Fitting a nanobody to a glutaredoxin domain

This site asks a binder to handle several kinds of chemistry at once. Its helices expose hydrophobic side chains beside an arginine, while the neighbouring loops offer threonine hydroxyls, an aspartate and backbone groups able to form hydrogen bonds. The problem is to cover the hydrophobic surface without leaving polar groups unpaired. The target is a glutaredoxin domain-containing protein, and the binder is a nanobody with three binding loops, CDR1 to CDR3.

Target sequence: MNYVKVKVYATTTCPYCTMIADWLTDKKVAFEKILVDQDQKAAIDMVRRTGQMGVPVTEIVLKDGKSEFIIGFNQPQLAYLLGV

Starting nanobody: QVQLVESGGGLVQPGGSLRLSCAASGFISFILMRGWYRQAPGKQRELVARFIGYEDKVYADSVKGRFTISGDNAKNTVYLQMNSLKPEDTAVYYCNARRLGSHGGRGGDDYWGQGTQVTVSS

Modelled complex:
Amino acid sequence: MNYVKVKVYATTTCPYCTMIADWLTDKKVAFEKILVDQDQKAAIDMVRRTGQMGVPVTEIVLKDGKSEFIIGFNQPQLAYLLGV
Amino acid sequence: QVQLVESGGGLVQPGGSLRLSCAASGFISFILMRGWYRQAPGKQRELVARFIGYEDKVYADSVKGRFTISGDNAKNTVYLQMNSLKPEDTAVYYCNARRLGSHGGRGGDDYWGQGTQVTVSS
């Protein structure tokens, strides 16, 4: 397990964000959901770090302190990085 | 919807200054980026300056040190101070705003003003 934290940047109305959350729950991966439509500072942070103006964005914090960002619902990349 | 209204363009001599303003109205919540673009005849529209959250400013290399982007959050207005103007700065200047996208996918919504002409000529 090469990661220490999973964050899902989402909005309250985002269907793909729900799909990612459900998929992570099914795989028993703990994650923090960050609602960027309710937290403008978090939205700004997401855009700064990724260049993405839209959700979902999944951040995987690795053991070495670096982050990997997955844009959209990319199951193969999520499975690879999370070892599931 | 968001409406953007530019003002402050005009004719100026080389070495002169202009200050552009862009007032935003309508539903402005979660507008995360504001900026200025320009388009000269026969050229593609190009970024001049932008910021994220009224901070984190980025400038085109051709305007660094001469142009300054700033904002007044209370007035929902973004400014472009243009000093030491050159003939090559002649273009239509457009303000831009980008809103957080909420439905999945790659980008947010873009909003554009109608543009203001800046002409630098002797």
């Amino acid at each position: 397990m090469n990661y220490v934290k999973v964050k899902v940047y989402a909005t309250t109305t985002c269907p793909y964000c729900t799909m990612i959350a459900d998929w992570l729950t099914d795989k028993k991966v703990a994650f923090e959901k960050i609602l960027v439509d309710q937290d403008q500072k978090a939205a700004i942070d997401m855009v700064r770090r990724t260049g993405q103006m839209g959700v979902p964005v999944t951040e995987i914090v690795l053991k070495d302190g670096k982050s990997e960002f997955i844009i959209g619902f990319n199951q193969p990349q999520l499975a690879y990085l999370l070892g599931v | 919807q968001v409406q953007l209204v530019e003002s402050g363009g005009g004719l100026v001599q080389p070495g002169g200054s202009l200050r552009l303003s862009c007032a935003a109205s309508g539903f402005i919540s979660f507008i995360l980026m504001r900026g200025w673009y320009r388009q000269a005849p026969g050229k593609q529209r190009e970024l001049v300056a932008r910021f994220i959250g009224y901070e984190d400013k980025v400038y085109a290399d051709s305007v660094k040190g001469r142009f300054t982007i700033s904002g007044d959050n209370a007035k929902n207005t973004v400014y472009l101070q243009m000093n030491s103007l050159k003939p090559e700065d002649t273009a239509v200047y457009y303000c831009n705003a980008r809103r957080l996208g909420s439905h999945g996918g790659r980008g947010g919504d873009d909003y554009w003003g109608q543009g203001t002409q800046v002409t630098v000529s002797s």

Numbering runs sequentially along each chain, without an antibody scheme. Every structure and effect here comes from comparing computed complexes, and none is measured. At the outset, CDR1 lies against target Asp37 to Gln40, Ala43 and Met53. In CDR2, Glu55 and Asp56 form salt bridges with target Arg48, while CDR3 hydrogen-bonds to target Thr11, Met53 and Val55. Each step mutates the running best, initially this nanobody, and is compared with it.

1. Together, p.Ile52Tyr in CDR2 and p.Gly104Met in CDR3 are expected to reduce affinity. Binder Ile52 rests against target Arg48, and Gly104 makes a backbone hydrogen bond with target Val55, but the variant cannot be placed reliably. Both replacements add bulk, so crowding is plausible at either position. The starting design stays.

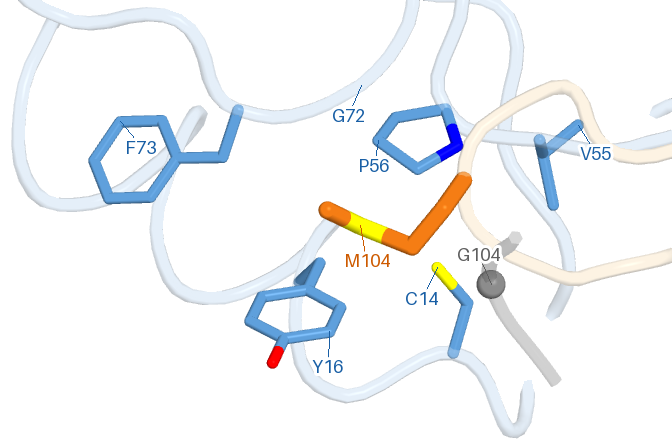
The p.Gly104Met variant is laid onto the earlier pose near target Tyr16, Val55 and Pro56, with the old side chain gray, the new one orange and target residues blue. Here and below, any dashes link polar atoms that lie close in one sampled model; the discussion ignores those that don't recur across predictions.

2. With p.Ile52Leu alone, the nanobody is more likely to bind, by the model. Where isoleucine reaches only target Arg48, leucine also meets Ile44 and Val47. Moving the branch one carbon outward seems to fit this hydrophobic helix face better. Binder Phe30 loses its hydrogen bond to target Gln40, and Met33 leaves target Met53, yet this becomes the running best.

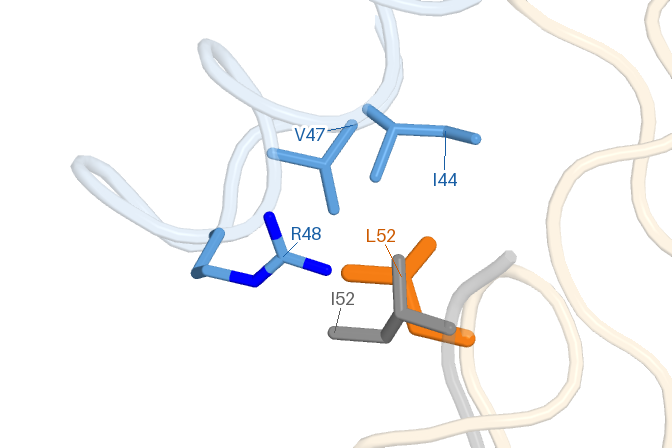
The p.Ile52Leu mutation is shown with target Ile44, Val47 and Arg48.

3. The CDR3 mutation p.Gly105Ser leaves predicted affinity about the same. Glycine grazes target Gly54, and serine only brushes Gly54 and Val55. The added hydroxyl finds no evident partner, and the mutation is not kept.

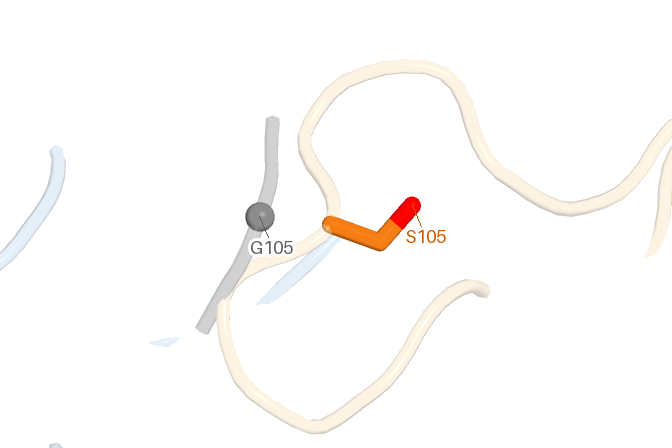
The p.Gly105Ser mutation is shown, with no target residue near enough to draw.

4. Pairing p.Gly101Ser with p.His103Arg in CDR3 also makes little predicted difference. Binder position 101 keeps its backbone bond to target Met53, while 103 trades glancing contact with target Tyr16 and Val55 for equally faint contact with Cys14 and Pro15. Binder Leu100 gains packing against target Met53 and Gly105 bonds to target Val55, without net benefit. Neither mutation is retained.

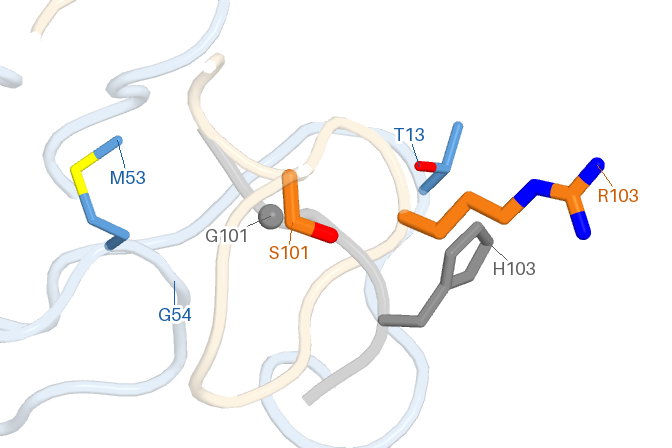
The p.Gly101Ser and p.His103Arg mutations appear with target Thr13, Met53 and Gly54.

5. Combining p.Phe30Asn in CDR1 with p.Gly101Ser is expected to enhance affinity. The phenylalanine spans target Asp37 to Gln40, whereas asparagine touches just Asp37; a small amide may suit this polar stretch better than a ring. Binder Ser101 bonds through its backbone to target Val55 as well as Met53, Ser102 hydrogen-bonds to target Thr11, and Leu100 meets target Met53. The credit cannot be divided, and both mutations carry forward.

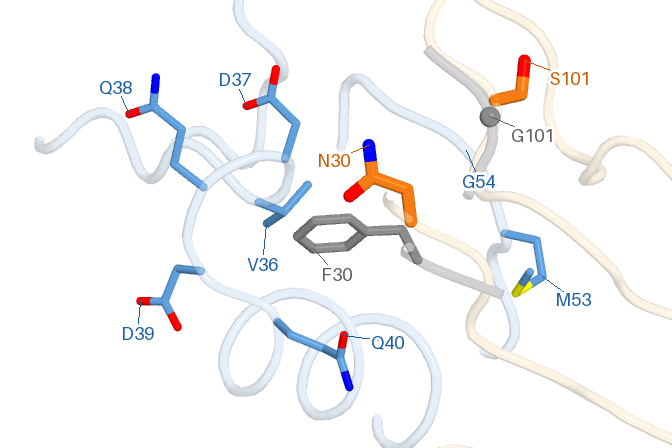
The p.Phe30Asn and p.Gly101Ser mutations appear with target Val36 to Gln40, Met53 and Gly54.

6. After p.Arg98Pro and p.Arg106Pro in CDR3, the model makes binding far less likely. Binder Arg98 lies against target Met53, and Arg106 bonds to the Met53 backbone while touching target Ile71. No dependable pose emerges for the variant. Proline lacks an amide hydrogen and restricts the backbone, so either mutation could disrupt the loop. Both are dropped.

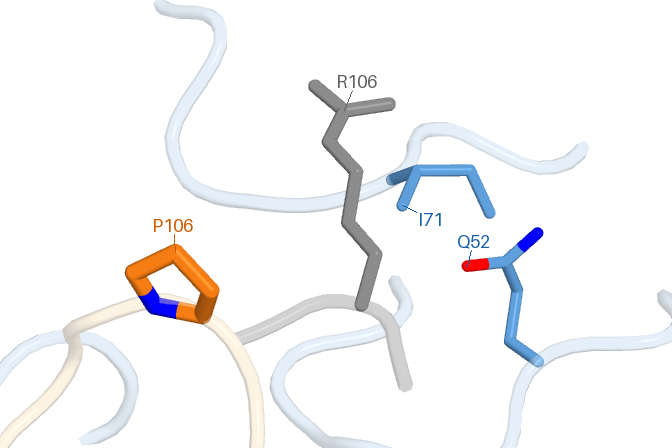
The p.Arg106Pro variant is laid onto the earlier pose beside target Gln52 and Ile71.

7. Expected affinity holds roughly steady with p.Arg98Gln and p.Asp110Glu, both in CDR3. Glutamine only skims target Met53, which arginine packs against, and binder Leu100 loses its Met53 contact too. Neither acid at 110 engages the target consistently. A positive charge at 98 thus seems dispensable here, and the running best is unchanged.

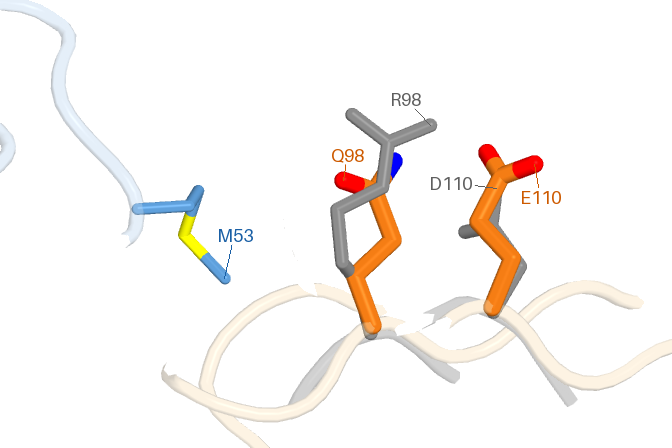
The p.Arg98Gln and p.Asp110Glu mutations are shown with target Met53.

8. The pair p.Gly104Pro and p.Gly105Ser is expected to enhance affinity greatly. Both glycines merely graze the target, but Pro104 packs against target Pro56 and Ser105 makes backbone bonds with target Met53 and Gly54. Binder Arg98 and Leu100 give up packing on Met53, Leu100 reaches target Thr11 and Asp37, and Ser102 exchanges packing on Thr11 for a bond to target Thr13. Since serine alone changes little in step 3, proline may be shaping the loop so that these bonds can form. Both mutations join the running best.

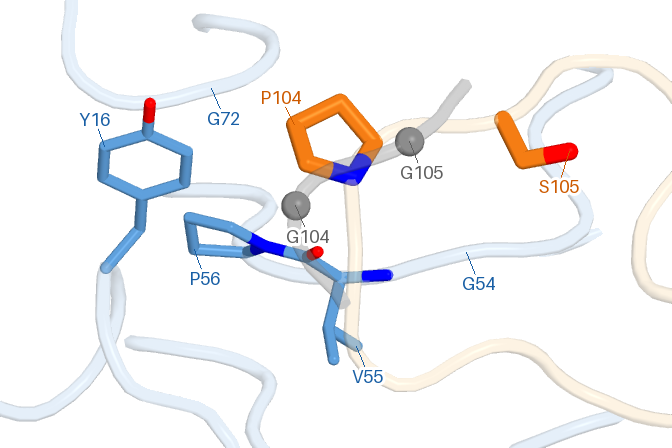
The p.Gly104Pro and p.Gly105Ser mutations appear with target Tyr16, Gly54, Val55, Pro56 and Gly72.

9. A large drop in predicted affinity follows p.Leu100Tyr with p.Ser102Ala. In the running best, Leu100 nestles against target Thr11, Val36 and Asp37, while Ser102 hydrogen-bonds to target Thr11 and Thr13 and touches Cys14. The variant has no trustworthy placement. Tyrosine may be too large, alanine's missing hydroxyl may matter, or both. The pair is discarded.

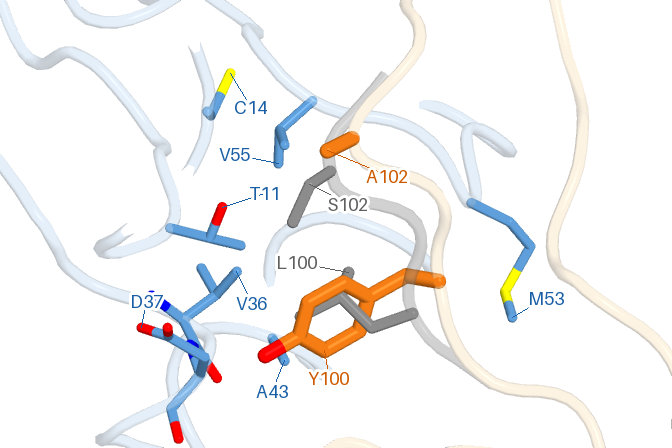
The p.Leu100Tyr and p.Ser102Ala mutations are shown with target residues including Thr11, Cys14, Val36 and Asp37.

10. With p.Pro104Gly and p.Ser105Thr, the design is less likely to bind, by the model. Gly104 bonds to the target Val55 backbone but no longer packs against Pro56, and Thr105 forfeits serine's bonds to target Met53 and Gly54. Binder His103 loses its Val55 bond, and Leu100 withdraws from target Thr11 and Asp37. Added flexibility or threonine's branching could unsettle the loop, so Pro104 and Ser105 stay.

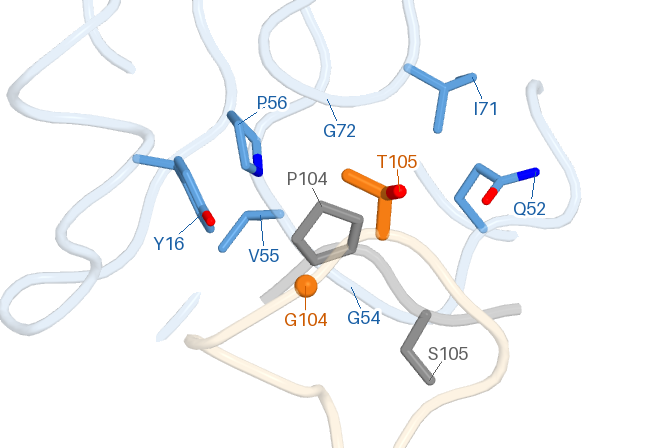
The p.Pro104Gly and p.Ser105Thr mutations appear with target residues including Gln52, Gly54, Val55 and Pro56.

11. Introducing p.Leu52Trp and p.Ser105Arg is expected to reduce affinity sharply. Leu52 covers target Ile44, Val47 and Arg48, and Ser105 pairs with the backbone of target Met53 and Gly54. The variant's pose is too uncertain to read. Both side chains grow considerably, which suggests overcrowding without locating it. Neither is adopted.

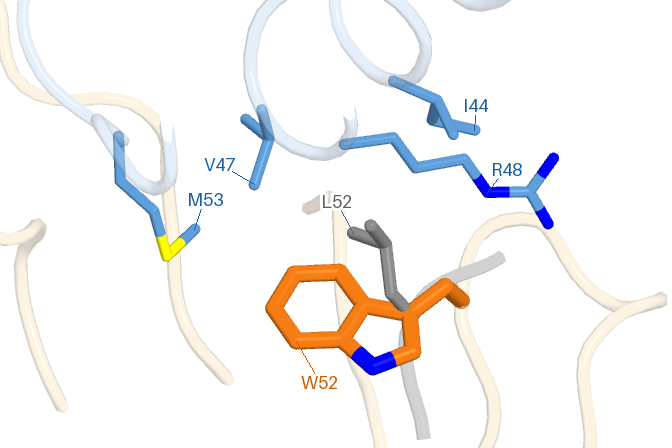
The p.Leu52Trp mutation is shown with target Ile44, Val47, Arg48 and Met53.

12. The model finds binding about as likely with p.Asn30Leu in CDR1 and p.Gly53Ala in CDR2. Leucine touches target Asp37 as asparagine does, so an amide may not be essential there. Alanine firms up glycine's faint contact with target Ile44, while binder Leu100 exchanges target Thr11 and Asp37 for Gly54. These shifts may cancel, and the running best stands.

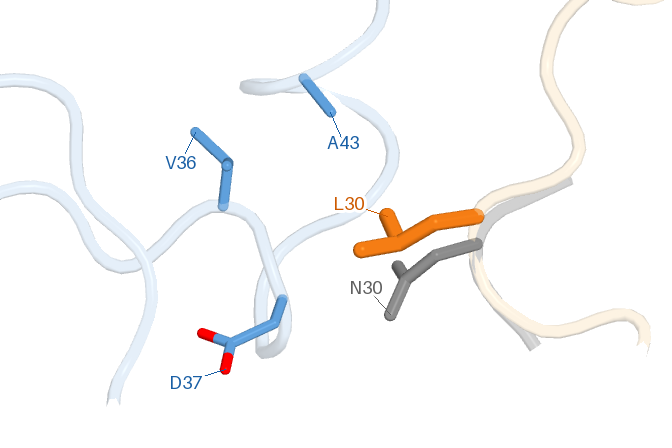
The p.Asn30Leu mutation is shown with target Val36, Asp37 and Ala43.

13. Making p.Gly53Asn and p.Asp110Gln together is expected to enhance affinity. Where glycine hardly reaches target Ile44, binder Asn53 packs against it and hydrogen-bonds to target Gln40, and binder Leu32 gains Ile44 as well. Position 110 stays out of steady contact. The amide is the more visible explanation, though removing the negative charge could also contribute. Both mutations carry forward.

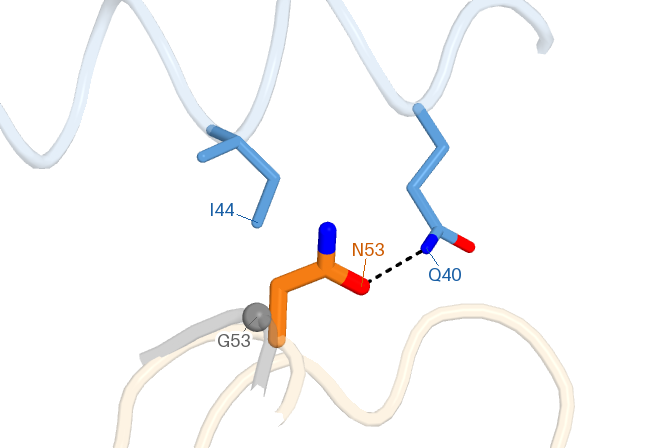
The p.Gly53Asn mutation is shown with target Gln40 and Ile44.

14. On its own, p.Arg98Thr makes binding less likely, by the model. Threonine actually packs against target Met53, which arginine now only skims. However, binder Asn30 loses its bond to the target Asp37 backbone, Met33 leaves target Met53, and Leu100 leaves target Thr11. The cost appears indirect, perhaps through the seating of neighbouring loops. Arg98 stays.

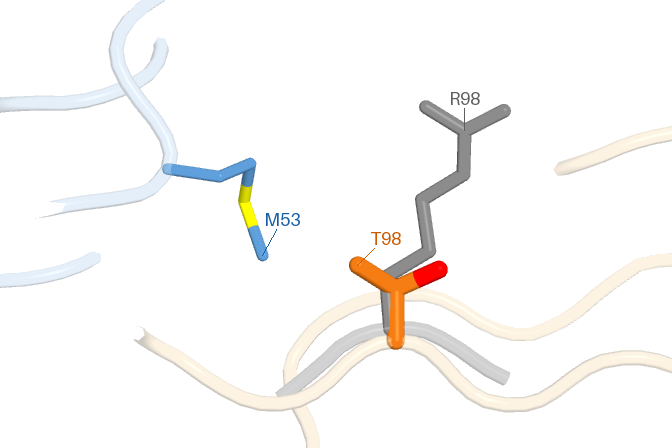
The p.Arg98Thr mutation is shown with target Met53.

15. Predicted affinity falls steeply with p.Arg98Tyr and p.Ser105Lys. Tyrosine, like arginine, just brushes target Met53. Lysine lacks serine's backbone bonds and only grazes target Gln52, Met53 and Gly54. The Asn30 bond to target Asp37 and the Leu100 contact with target Thr11 also disappear. A long side chain at 105 may displace the loop, although tyrosine could share the blame. Both are rejected.

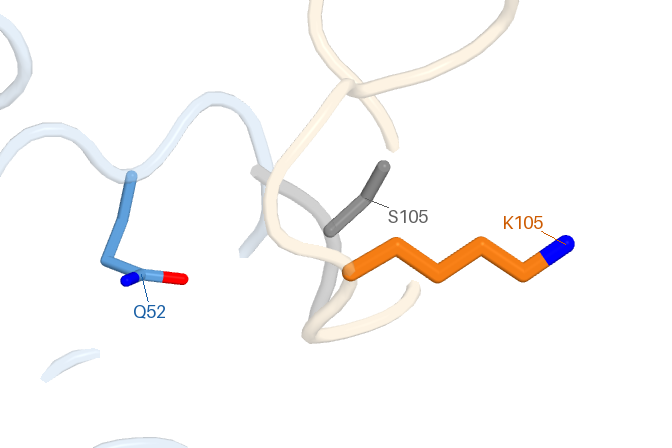
The p.Ser105Lys mutation is shown with target Gln52.

16. The single mutation p.Leu52Phe is expected to reduce affinity. Phenylalanine keeps leucine's contacts with target Ile44 and Val47 and adds Arg48, and binder Arg98 regains target Met53. Yet binder Leu32 loses target Ala43 and Ile44, and Leu100 loses target Thr11. The ring may prop the surfaces apart, consistent with the tyrosine and tryptophan variants. Leu52 remains.

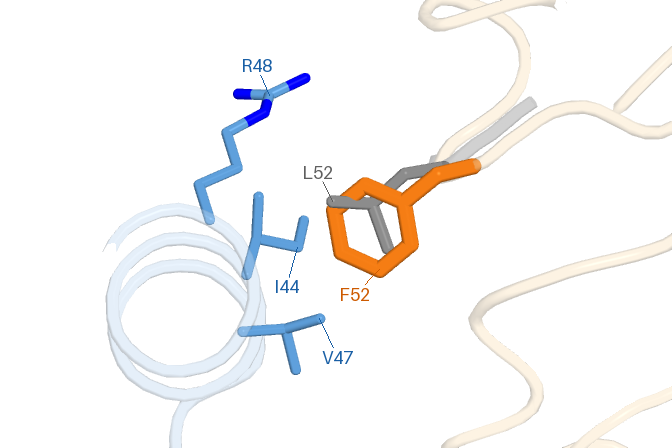
The p.Leu52Phe mutation is shown with target Ile44, Val47 and Arg48.

17. Adding p.Ser102Glu and p.Gly107Asp in CDR3 leaves expected affinity essentially level. Glutamate preserves serine's bonds to target Thr11 and Thr13 but brings negative charge near target Asp37. Position 107 only skims target Met53 either way. Among other shifts, binder Pro104 moves from target Pro56 to Ile71, Ser105 gains a bond to target Gln52, and Asn30 loses its Asp37 bond. Gains and losses seem to balance, and neither mutation is kept.

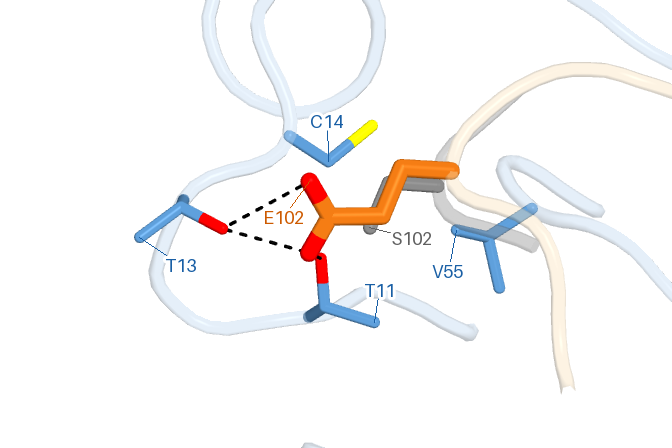
The p.Ser102Glu mutation is shown with target Thr11, Thr13, Cys14 and Val55.

The best design overall comes from step 13 and carries p.Phe30Asn, p.Ile52Leu, p.Gly53Asn, p.Gly101Ser, p.Gly104Pro, p.Gly105Ser and p.Asp110Gln. Its interface is confidently modelled, and it is predicted to be far more likely to bind than the starting nanobody.

Final nanobody: QVQLVESGGGLVQPGGSLRLSCAASGFISNILMRGWYRQAPGKQRELVARFLNYEDKVYADSVKGRFTISGDNAKNTVYLQMNSLKPEDTAVYYCNARRLSSHPSRGGDQYWGQGTQVTVSS

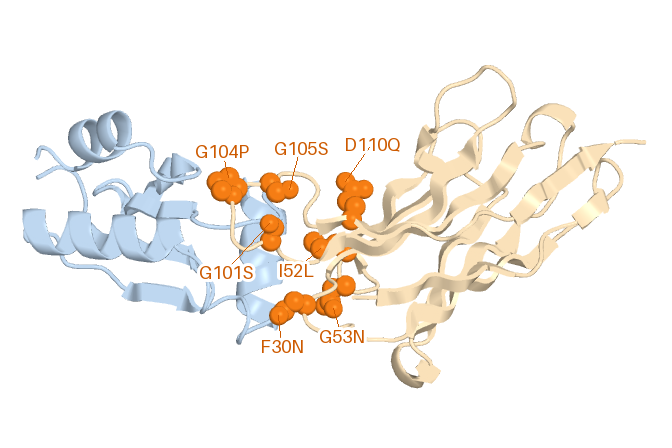
The whole final complex is shown with the target pale blue, the binder pale orange and the changed side chains as orange spheres.

Against the target helix, the predictions favor medium-sized aliphatic side chains: Leu52 on target Ile44 and Val47, and Leu32 on target Ala43, Ile44 and Met53, with Met33 also covering Met53. Polar groups complete this patch, with Asn53 bonding to target Gln40 and Asn30 to target Asp37. Glu55 and Asp56 pair with target Arg48, although their replacement is untested.

Along the target loops, the predictions favor a compact CDR3 whose backbone, at Ser101, His103 and Ser105, pairs with target Met53 to Val55, while Pro104 rests on target Pro56. Leu100 supplies packing near target Val36, and position 102 appears to want a side chain that can hydrogen-bond to target Thr11 and Thr13. The predictions disfavor aromatic rings at binder position 52 and threonine at 98. Long basic residues at 105, prolines at 98 and 106, and Tyr100 with Ala102 also look worth avoiding, though that evidence comes only from paired mutations.